# Minibinder edits against a Gemmatimonadaceae CHRD domain protein

The target was a CHRD domain-containing protein from a Gemmatimonadaceae bacterium, possibly a single domain of it.

Target sequence: MSRKTITRLKPLLMPGFSAILALLSLTTAPLNARAMVHSLAKWSADLAPPNGAVGPHGSVVLEPGRSPNHTRVRVVISGDTPGALRPWHLHVGVCGEQGPIIGPEQSYARIRINARGNGVAVIDLPIPFPEAGALFVNVHESVKAMETIVTCGQLVR

Starting minibinder, 82 residues: MSEDFLLPAASAEEFQLQLAFLSELHRLAREANSNRSDKSTPLAESVGKIFGELSRKYPGFSEDELRKKFDRFMAWYERRSR

Computed backbone of the complex, before any changes:
């Protein structure tokens, strides 16, 4: 039986492998600490009308939600049309793309624009806090004109 | 269609992988369009590069494991890309 594995094991590396494995175990502990830091971090975006159009502005903040598998999203809109009812979503990708909606669509309470042209939505999405990736928020004209984007924001950590 | 949603993952780790996968897929599509990259490159080849990149970034997952986790999504995506 040709057990070339004996010569490839490098017996001197077994004690080094144990030390390397111990270092990898310590590296695993920093990975757990990184996960905790990410749960405390936030994402933010400035909302602006696409292509420099005239329209509403605002901000978006993502924070860890009420539980480990939830993410709190706050959207603030200003300079919008009084009385408008704006659908909105978190999407994968960048502003201008048609990325999939993140989480259940029914979680996204529409934004009611008041008489001053202002609106706020705060939701607790049932998704883990995003650690990385490309995310953006679209605010749509209405449920009947979902393809029309009135403002968009690219999320940054 | 309701299938355009990012599906709830079985675990937080699977959610992060789904998000990373889709983020990279959209990045590659953007680069191909902007740089006049070979737009005839088959989708399967571009996706294979993404799995390679993700398995390096998430060393607990092999390319085979990633492909199995996304088989259902890939079948759906290929139908829509025809």
């Amino acid at each position: 039986m040709s057990r070339k594995t004996i010569t490839r094991l490098k017996p001197l590396l077994m004690p080094g492998f144990s030390a390397i494995l111990a270092l990898l175990s310590l590296t695993t502990a920093p990975l757990n600490a990184r996960a905790m830091v990410h749960s405390l971090a936030k994402w933010s975006a400035d909302l602006a009308p696409p292509n420099g159009a005239v329209g509403p502005h605002g901000s978006v903040v993502l924070e860890p939600g009420r539980s480990p598998n939830h993410t709190r999203v706050r959207v603030v809109i200003s300079g919008d049309t009084p009385g408008a009812l704006r659908p909105w979503h978190l999407h994968v990708g960048v502003c201008g793309e048609q990325g999939p909606i993140i989480g259940p669509e029914q979680s996204y309470a529409r934004i009611r624009i008041n008489a001053r042209g202002n609106g706020v939505a705060v939701i607790d999405l049932p998704i883990p806090f995003p650690e990385a990736g490309a995310l953006f928020v679209n605010v749509h004209e209405s449920v009947k004109a979902m393809e029309t984007i009135v403002t968009c924001g690219q999320l940054v950590r | 269609m309701s299938e355009d949603f990012l599906l709830p993952a079985a675990s937080a780790e699977e959610f992060q992988l789904q998000l990373a996968f889709l983020s990279e897929l959209h990045r590659l599509a953007r680069e191909a369009n902007s740089n006049r990259s070979d737009k005839s490159t088959p989708l399967a080849e571009s996706v294979g590069k993404i799995f390679g990149e993700l398995s390096r970034k998430y060393p607990g997952f092999s390319e085979d494991e990633l492909r199995k986790k996304f088989d259902r999504f890939m079948a759906w995506y290929e139908r829509r890309s025809r």

The site lay mostly on two target loops, around E97 to G103 and I127 to A134, with strand residues such as V92 nearby. The starting binder met it with its N-terminal loop and first helix. All structures and binding outcomes here were computed, not measured.

## F to I at position 15, L to T at position 19

With both edits installed, the binder was predicted to be far inferior to the starting design. In its first helix, F15 had rested against target I102, I127 and P128, and L19 against V92 and P130. The mutant had no reliable pose. Both replacements are smaller and β-branched, so they may have underfilled this hydrophobic patch. The start remained the working design.

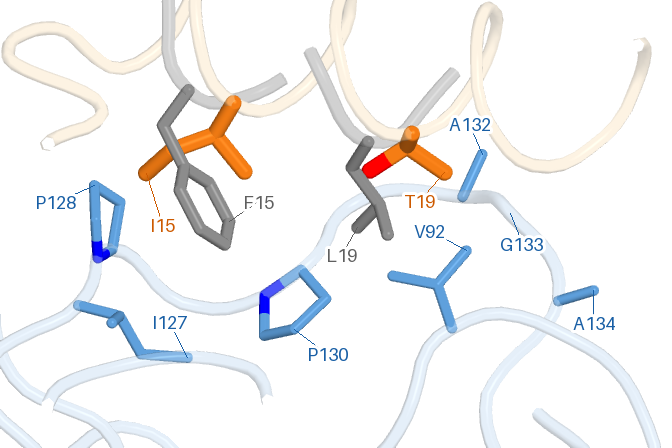
F to I at position 15 and L to T at position 19, laid onto the earlier pose near target V92, I127, P128 and P130, with old side chains gray, new ones orange and target residues blue. Dashes in these pictures mark polar contacts in a single prediction; the text counts only contacts that most of the models share.

## L to Y at position 19, R to I at position 30

This mutant fell far short of the working design in predicted binding and was dropped. It could not be placed on the target with confidence. Tyrosine may have fitted poorly between target V92 and P130, while isoleucine could not replace the salt bridge from binder R30 to target E97. Either could have been responsible.

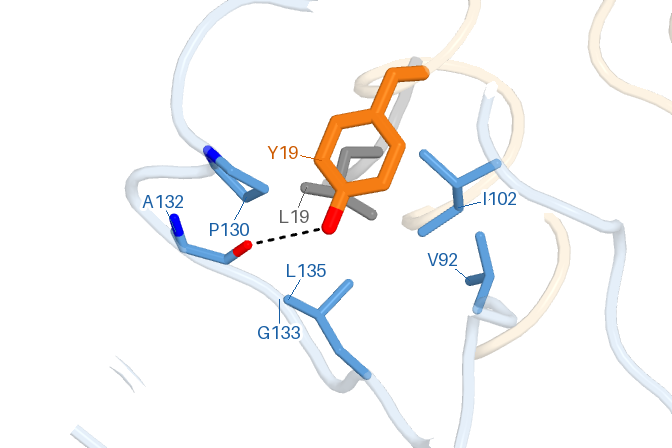
L to Y at position 19, near target V92, I102, P130 and L135.

## S to A at position 2, H to V at position 26

What followed from these edits was a predicted enhancement of binding. Binder H26 had hydrogen-bonded to target E97, whereas V26 only grazed V92, G93, Q98 and P100. In the N-terminal loop, A2 brushed target I101, where serine had made no lasting contact.

The pose shifted. Binder F5 left target I101 and binder L22 loosened from V92, but the third helix joined in, laying F73 on target P100 and W76 on Q98 and G99. That added surface may explain the gain. Both edits entered the working design.

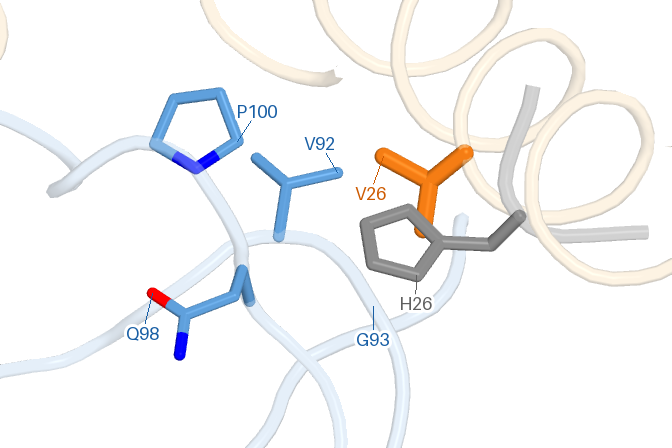
H to V at position 26, with the old binder laid onto the new pose, near target V92, G93, Q98 and P100.

## L to I at position 6, R to W at position 27

With this pair, the binder was modelled as inferior to the working design. Binder L6 had lain against target I102 and formed a backbone hydrogen bond with G103. In a shifted pose, I6 only leaned on G103. Binder W27 reached target V94 and A134, where arginine had no steady partner, but this apparently did not compensate. Neither edit was kept.

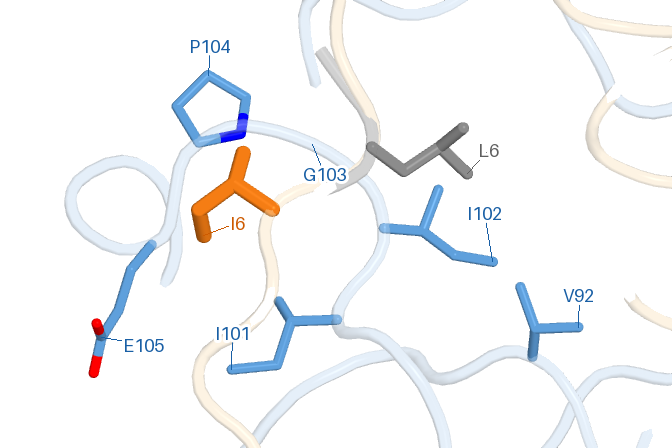
L to I at position 6, beside target I101, I102, G103 and P104.

## L to Y at position 6, W to I at position 76

This mutant underperformed the working design in the predictions and was set aside. Binder Y6 lay on target G103 and P104, without leucine's I102 contact or backbone bond. I76 lost the hold that the broad tryptophan ring had on target Q98, G99 and P100. The pose moved and binder F73 also left P100, suggesting that the third helix's disengagement contributed.

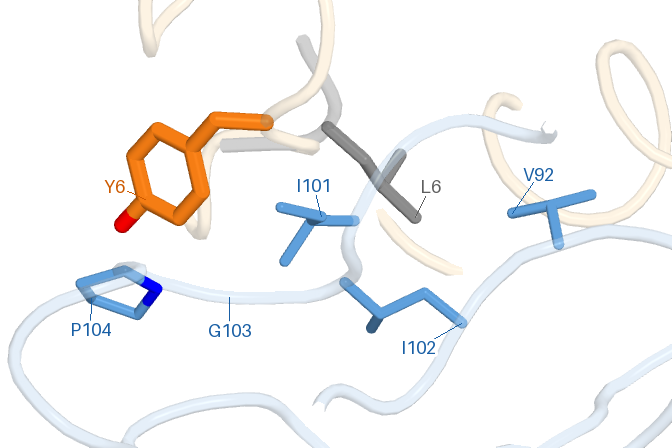
L to Y at position 6, beside target I102, G103 and P104.

## P to V at position 8, F to W at position 15

These edits had essentially no net effect on predicted binding. Binder W15 covered the same target residues as phenylalanine, namely I102, I127, P128 and P130, so this patch seemed to accept a larger aromatic ring. In the loop, V8 gave up only proline's faint touch on target P126. The working design stayed unchanged.

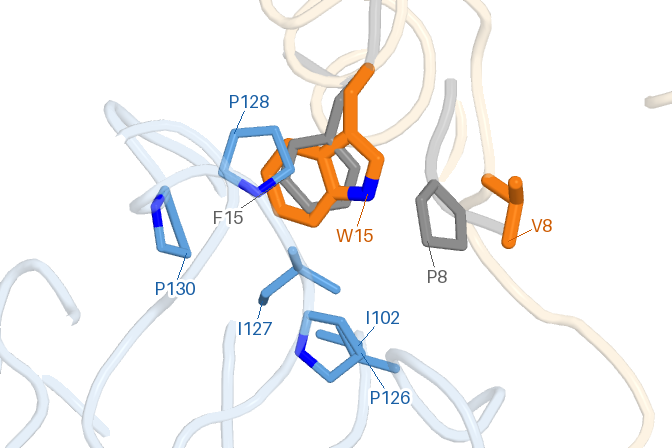
F to W at position 15 and P to V at position 8, near target I102, P126, I127, P128 and P130.

## S to R at position 23, K to E at position 57

With these installed, the binder was expected to be far inferior to the working design. Binder S23 had sat against target G133 and A134, hydrogen-bonding to the A134 backbone. R23 exchanged that bond for a salt bridge with E97 and contacts with V92 and G93. Position 57, in the second helix, had no steady target contact either way.

The pose shifted, bringing binder L22 onto target P100 but separating A12 from target P128 and L19 from P130. Binder Q16 traded its bond to the target's F129 backbone for one to A132. Arginine was probably too long for this close approach. Both edits were discarded.

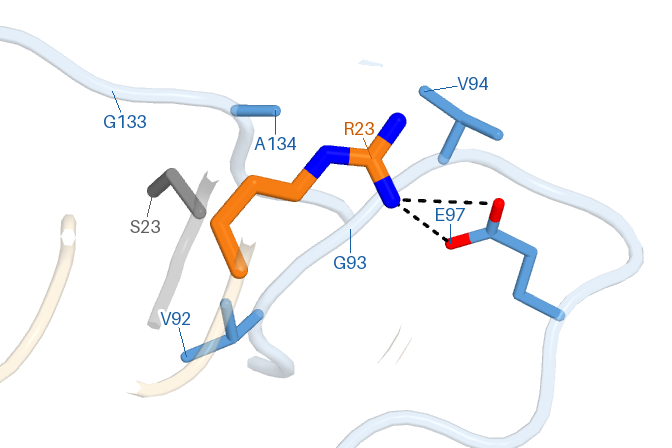
S to R at position 23, near target V92, G93, E97, G133 and A134.

## Q to R at position 16, L to F at position 19

The mutant carrying both trailed the working design by a wide margin in computed binding and was not kept. Binder Q16 had hydrogen-bonded to the backbone of target F129 and E131. R16 scarcely reached E131, despite their opposite charges. Binder F19 met target V92, I102, G133 and L135 but lost leucine's contact with P130. Together the bulkier side chains seemed to spoil the fit along this loop.

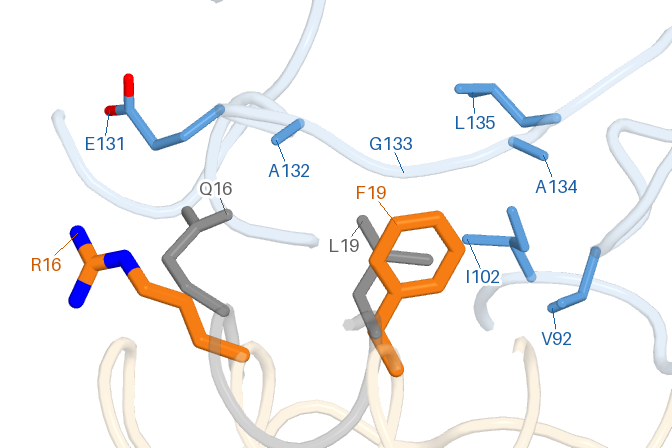
L to F at position 19 and Q to R at position 16, near target V92, I102, E131, G133 and L135.

## L to F at position 22, R to H at position 27

The predicted result of these edits was enhanced binding. Binder L22 had only skimmed target V92, whereas F22 settled on P100, and aromatic rings generally pack well against proline. H27 lightly touched target E97. Binder Y77 gained target Q98, while W76 released P100. The F22 contact was a plausible cause, though untested alone. Both edits joined the working design.

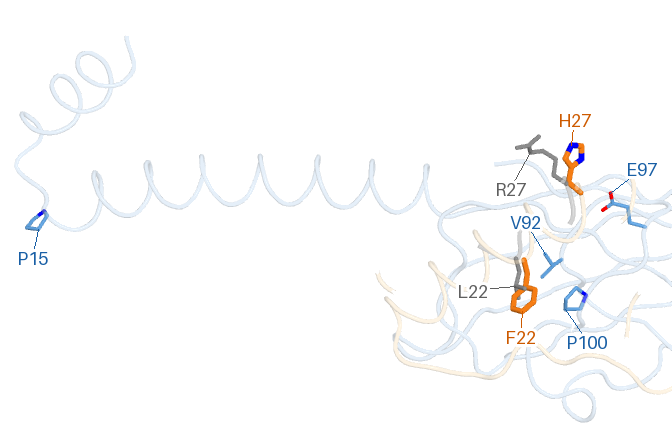
L to F at position 22 and R to H at position 27, near target V92, E97 and P100.

## F to Y at position 22, F to N at position 73

With these edits, the binder was predicted to be far inferior to the working design, and they were dropped. Both phenylalanines had rested on target P100. Y22 lay on V92 instead, and the small, polar N73 found no steady partner. Binder Y77 picked up target E97, but L7 lost its backbone bond to target I101 and its contact with I102. Uncovering P100 probably loosened the binder's loop too.

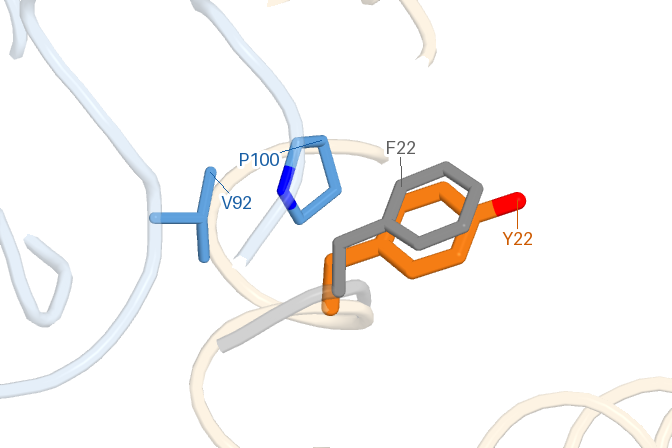
F to Y at position 22, near target V92 and P100.

## S to A at position 34

The binder with this edit was predicted to outbind the working design and replaced it. Neither serine nor alanine made steady target contact from this spot in the first helix, although binder L7 newly reached target P100. Alanine favors helices and may have steadied the fold, but the contacts offered no direct explanation.

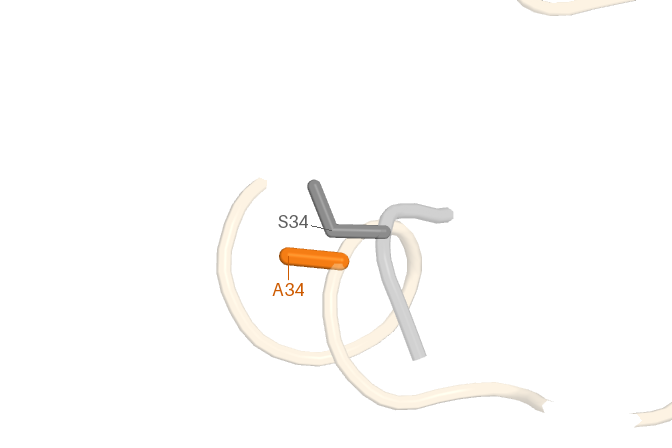
S to A at position 34, with no target residue close enough to be drawn.

## L to Y at position 7, L to P at position 19

What followed was a severe impairment of predicted binding, and the pair was discarded. Binder L7 had contacted target P100 and I102 and bonded to the I101 backbone, while L19 had covered V92, P130 and L135. No dependable pose emerged. Proline, lacking a backbone NH, probably disrupted the first helix as well as removing leucine's packing. The part played by Y7 was unresolved.

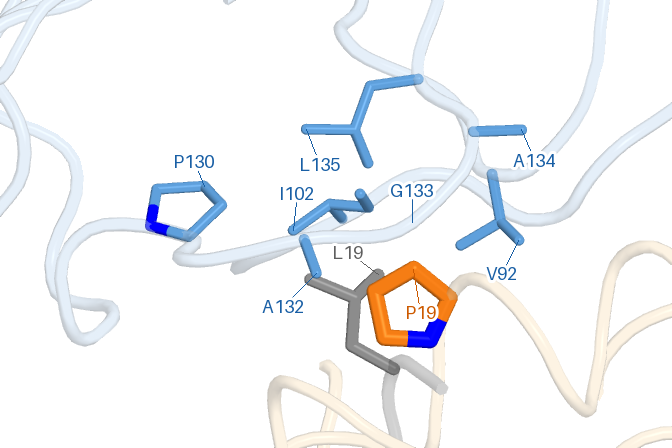
L to P at position 19, near target V92, I102, P130 and L135.

## F to V at position 73

With this edit alone, the binder was modelled as far inferior to the working design. Unlike phenylalanine, V73 did not hold target P100. The pose shifted, and the binder's loop lost contacts from D4 and L6 to target I101 and from L7 to P100. Valine, like asparagine earlier, was apparently too short, so hydrophobicity alone was not enough. F73 was retained.

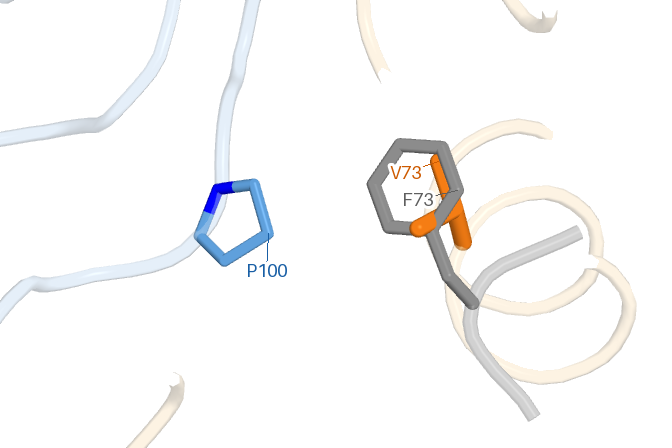
F to V at position 73, near target P100.

## F to V at position 5

This mutant fell well behind the working design in predicted binding and was not adopted. Binder V5 kept both the contact with target P100 and the backbone bond to I101. However, binder L7 and F22 came off P100, and relieving the like-charge approach of binder D4 to target E105 did not offset this. The F5 ring may have organized its neighbors around the proline.

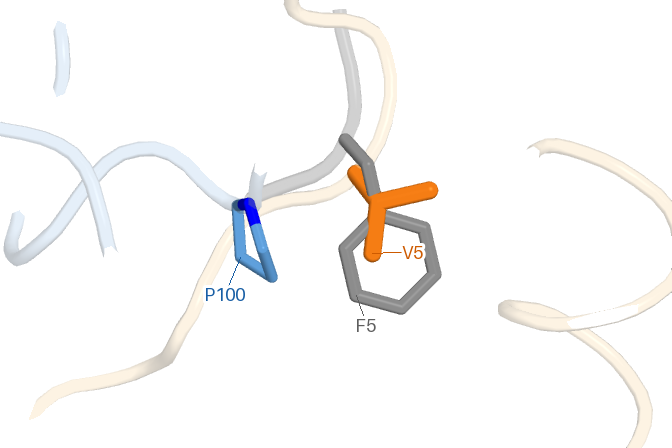
F to V at position 5, near target P100.

## A to Q at position 12, Y to F at position 77

The computed effect of this pair was impaired binding. Binder A12 had just brushed target N69 and P128, whereas Q12 rested on P128 and hydrogen-bonded to E131. F77 kept tyrosine's contact with target Q98. Binder L7 gained a backbone bond to target G103, but both L7 and F22 left P100, which perhaps outweighed the new bonds. The working design stood.

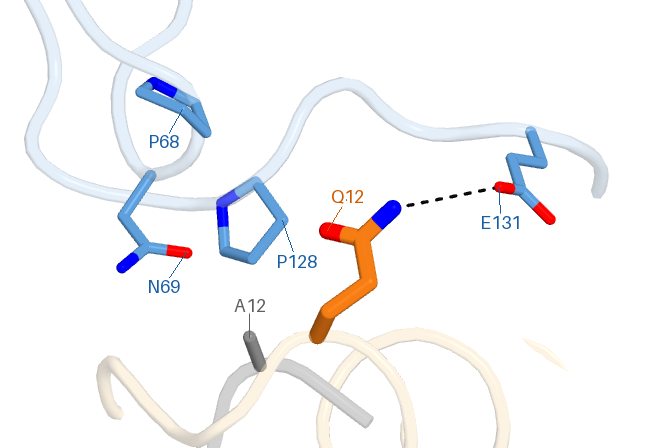
A to Q at position 12, near target N69, P128 and E131.

## L to E at position 6

With this edit installed, the binder was predicted to be about equivalent to the working design. Binder L6 had lain on target I101. E6 instead met P104 and E105 and hydrogen-bonded to the E105 backbone, while binder S23 lost touch with target G133. The exchange seemed to balance out, showing that position 6 need not be hydrophobic. The edit was not carried forward.

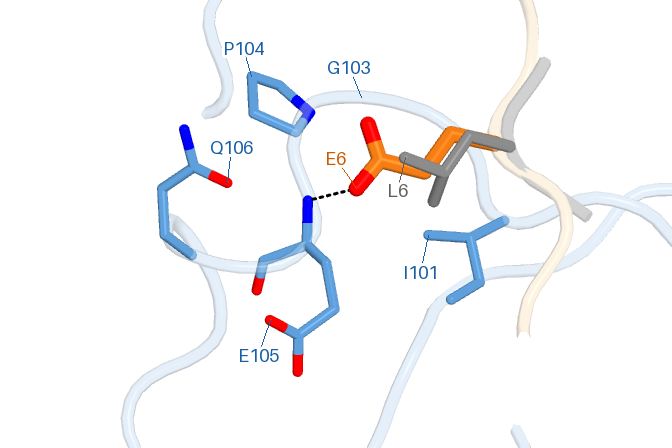
L to E at position 6, near target I101, P104 and E105.

## The final design

The best design combined S to A at position 2, L to F at position 22, H to V at position 26, R to H at position 27 and S to A at position 34. Its interface was modelled with confidence, and its predicted binding was far better than the start's.

Final sequence: MAEDFLLPAASAEEFQLQLAFFSELVHLAREANANRSDKSTPLAESVGKIFGELSRKYPGFSEDELRKKFDRFMAWYERRSR

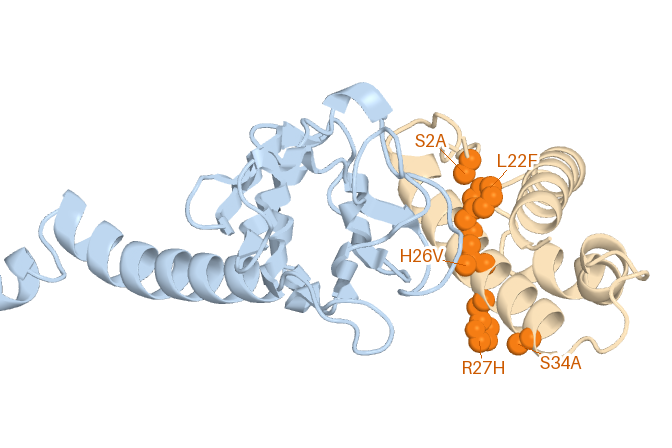
The whole final complex, with the target pale blue, the binder pale orange and side chains that differ from the start as orange spheres.

## What the target wants from a binder

The predictions favored enclosing target P100 with binder F5, L7, F22 and F73, with the binder's loop hydrogen-bonded to the I101 backbone. The rings at positions 5 and 73 had the clearest support, since valine at either alone was very costly. Aromatic residues at binder positions 76 and 77 extended the contact over target Q98 and G99.

Along the first helix, the models favored an aromatic at position 15 against target I102, I127, P128 and P130, and leucine at 19 against V92, P130 and L135. Every replacement of L19 fared far worse, though each had a companion edit. Binder Q16 and the small S23 supplied hydrogen bonds to the target backbone, and R30 paired with target E97. These too were changed only in pairs.

The predictions argued against shrinking the rings around target P100, placing arginine at binder positions 16 or 23, putting proline in the first helix, and trading hydrophobic packing for an extra polar contact at the cost of the hold on P100.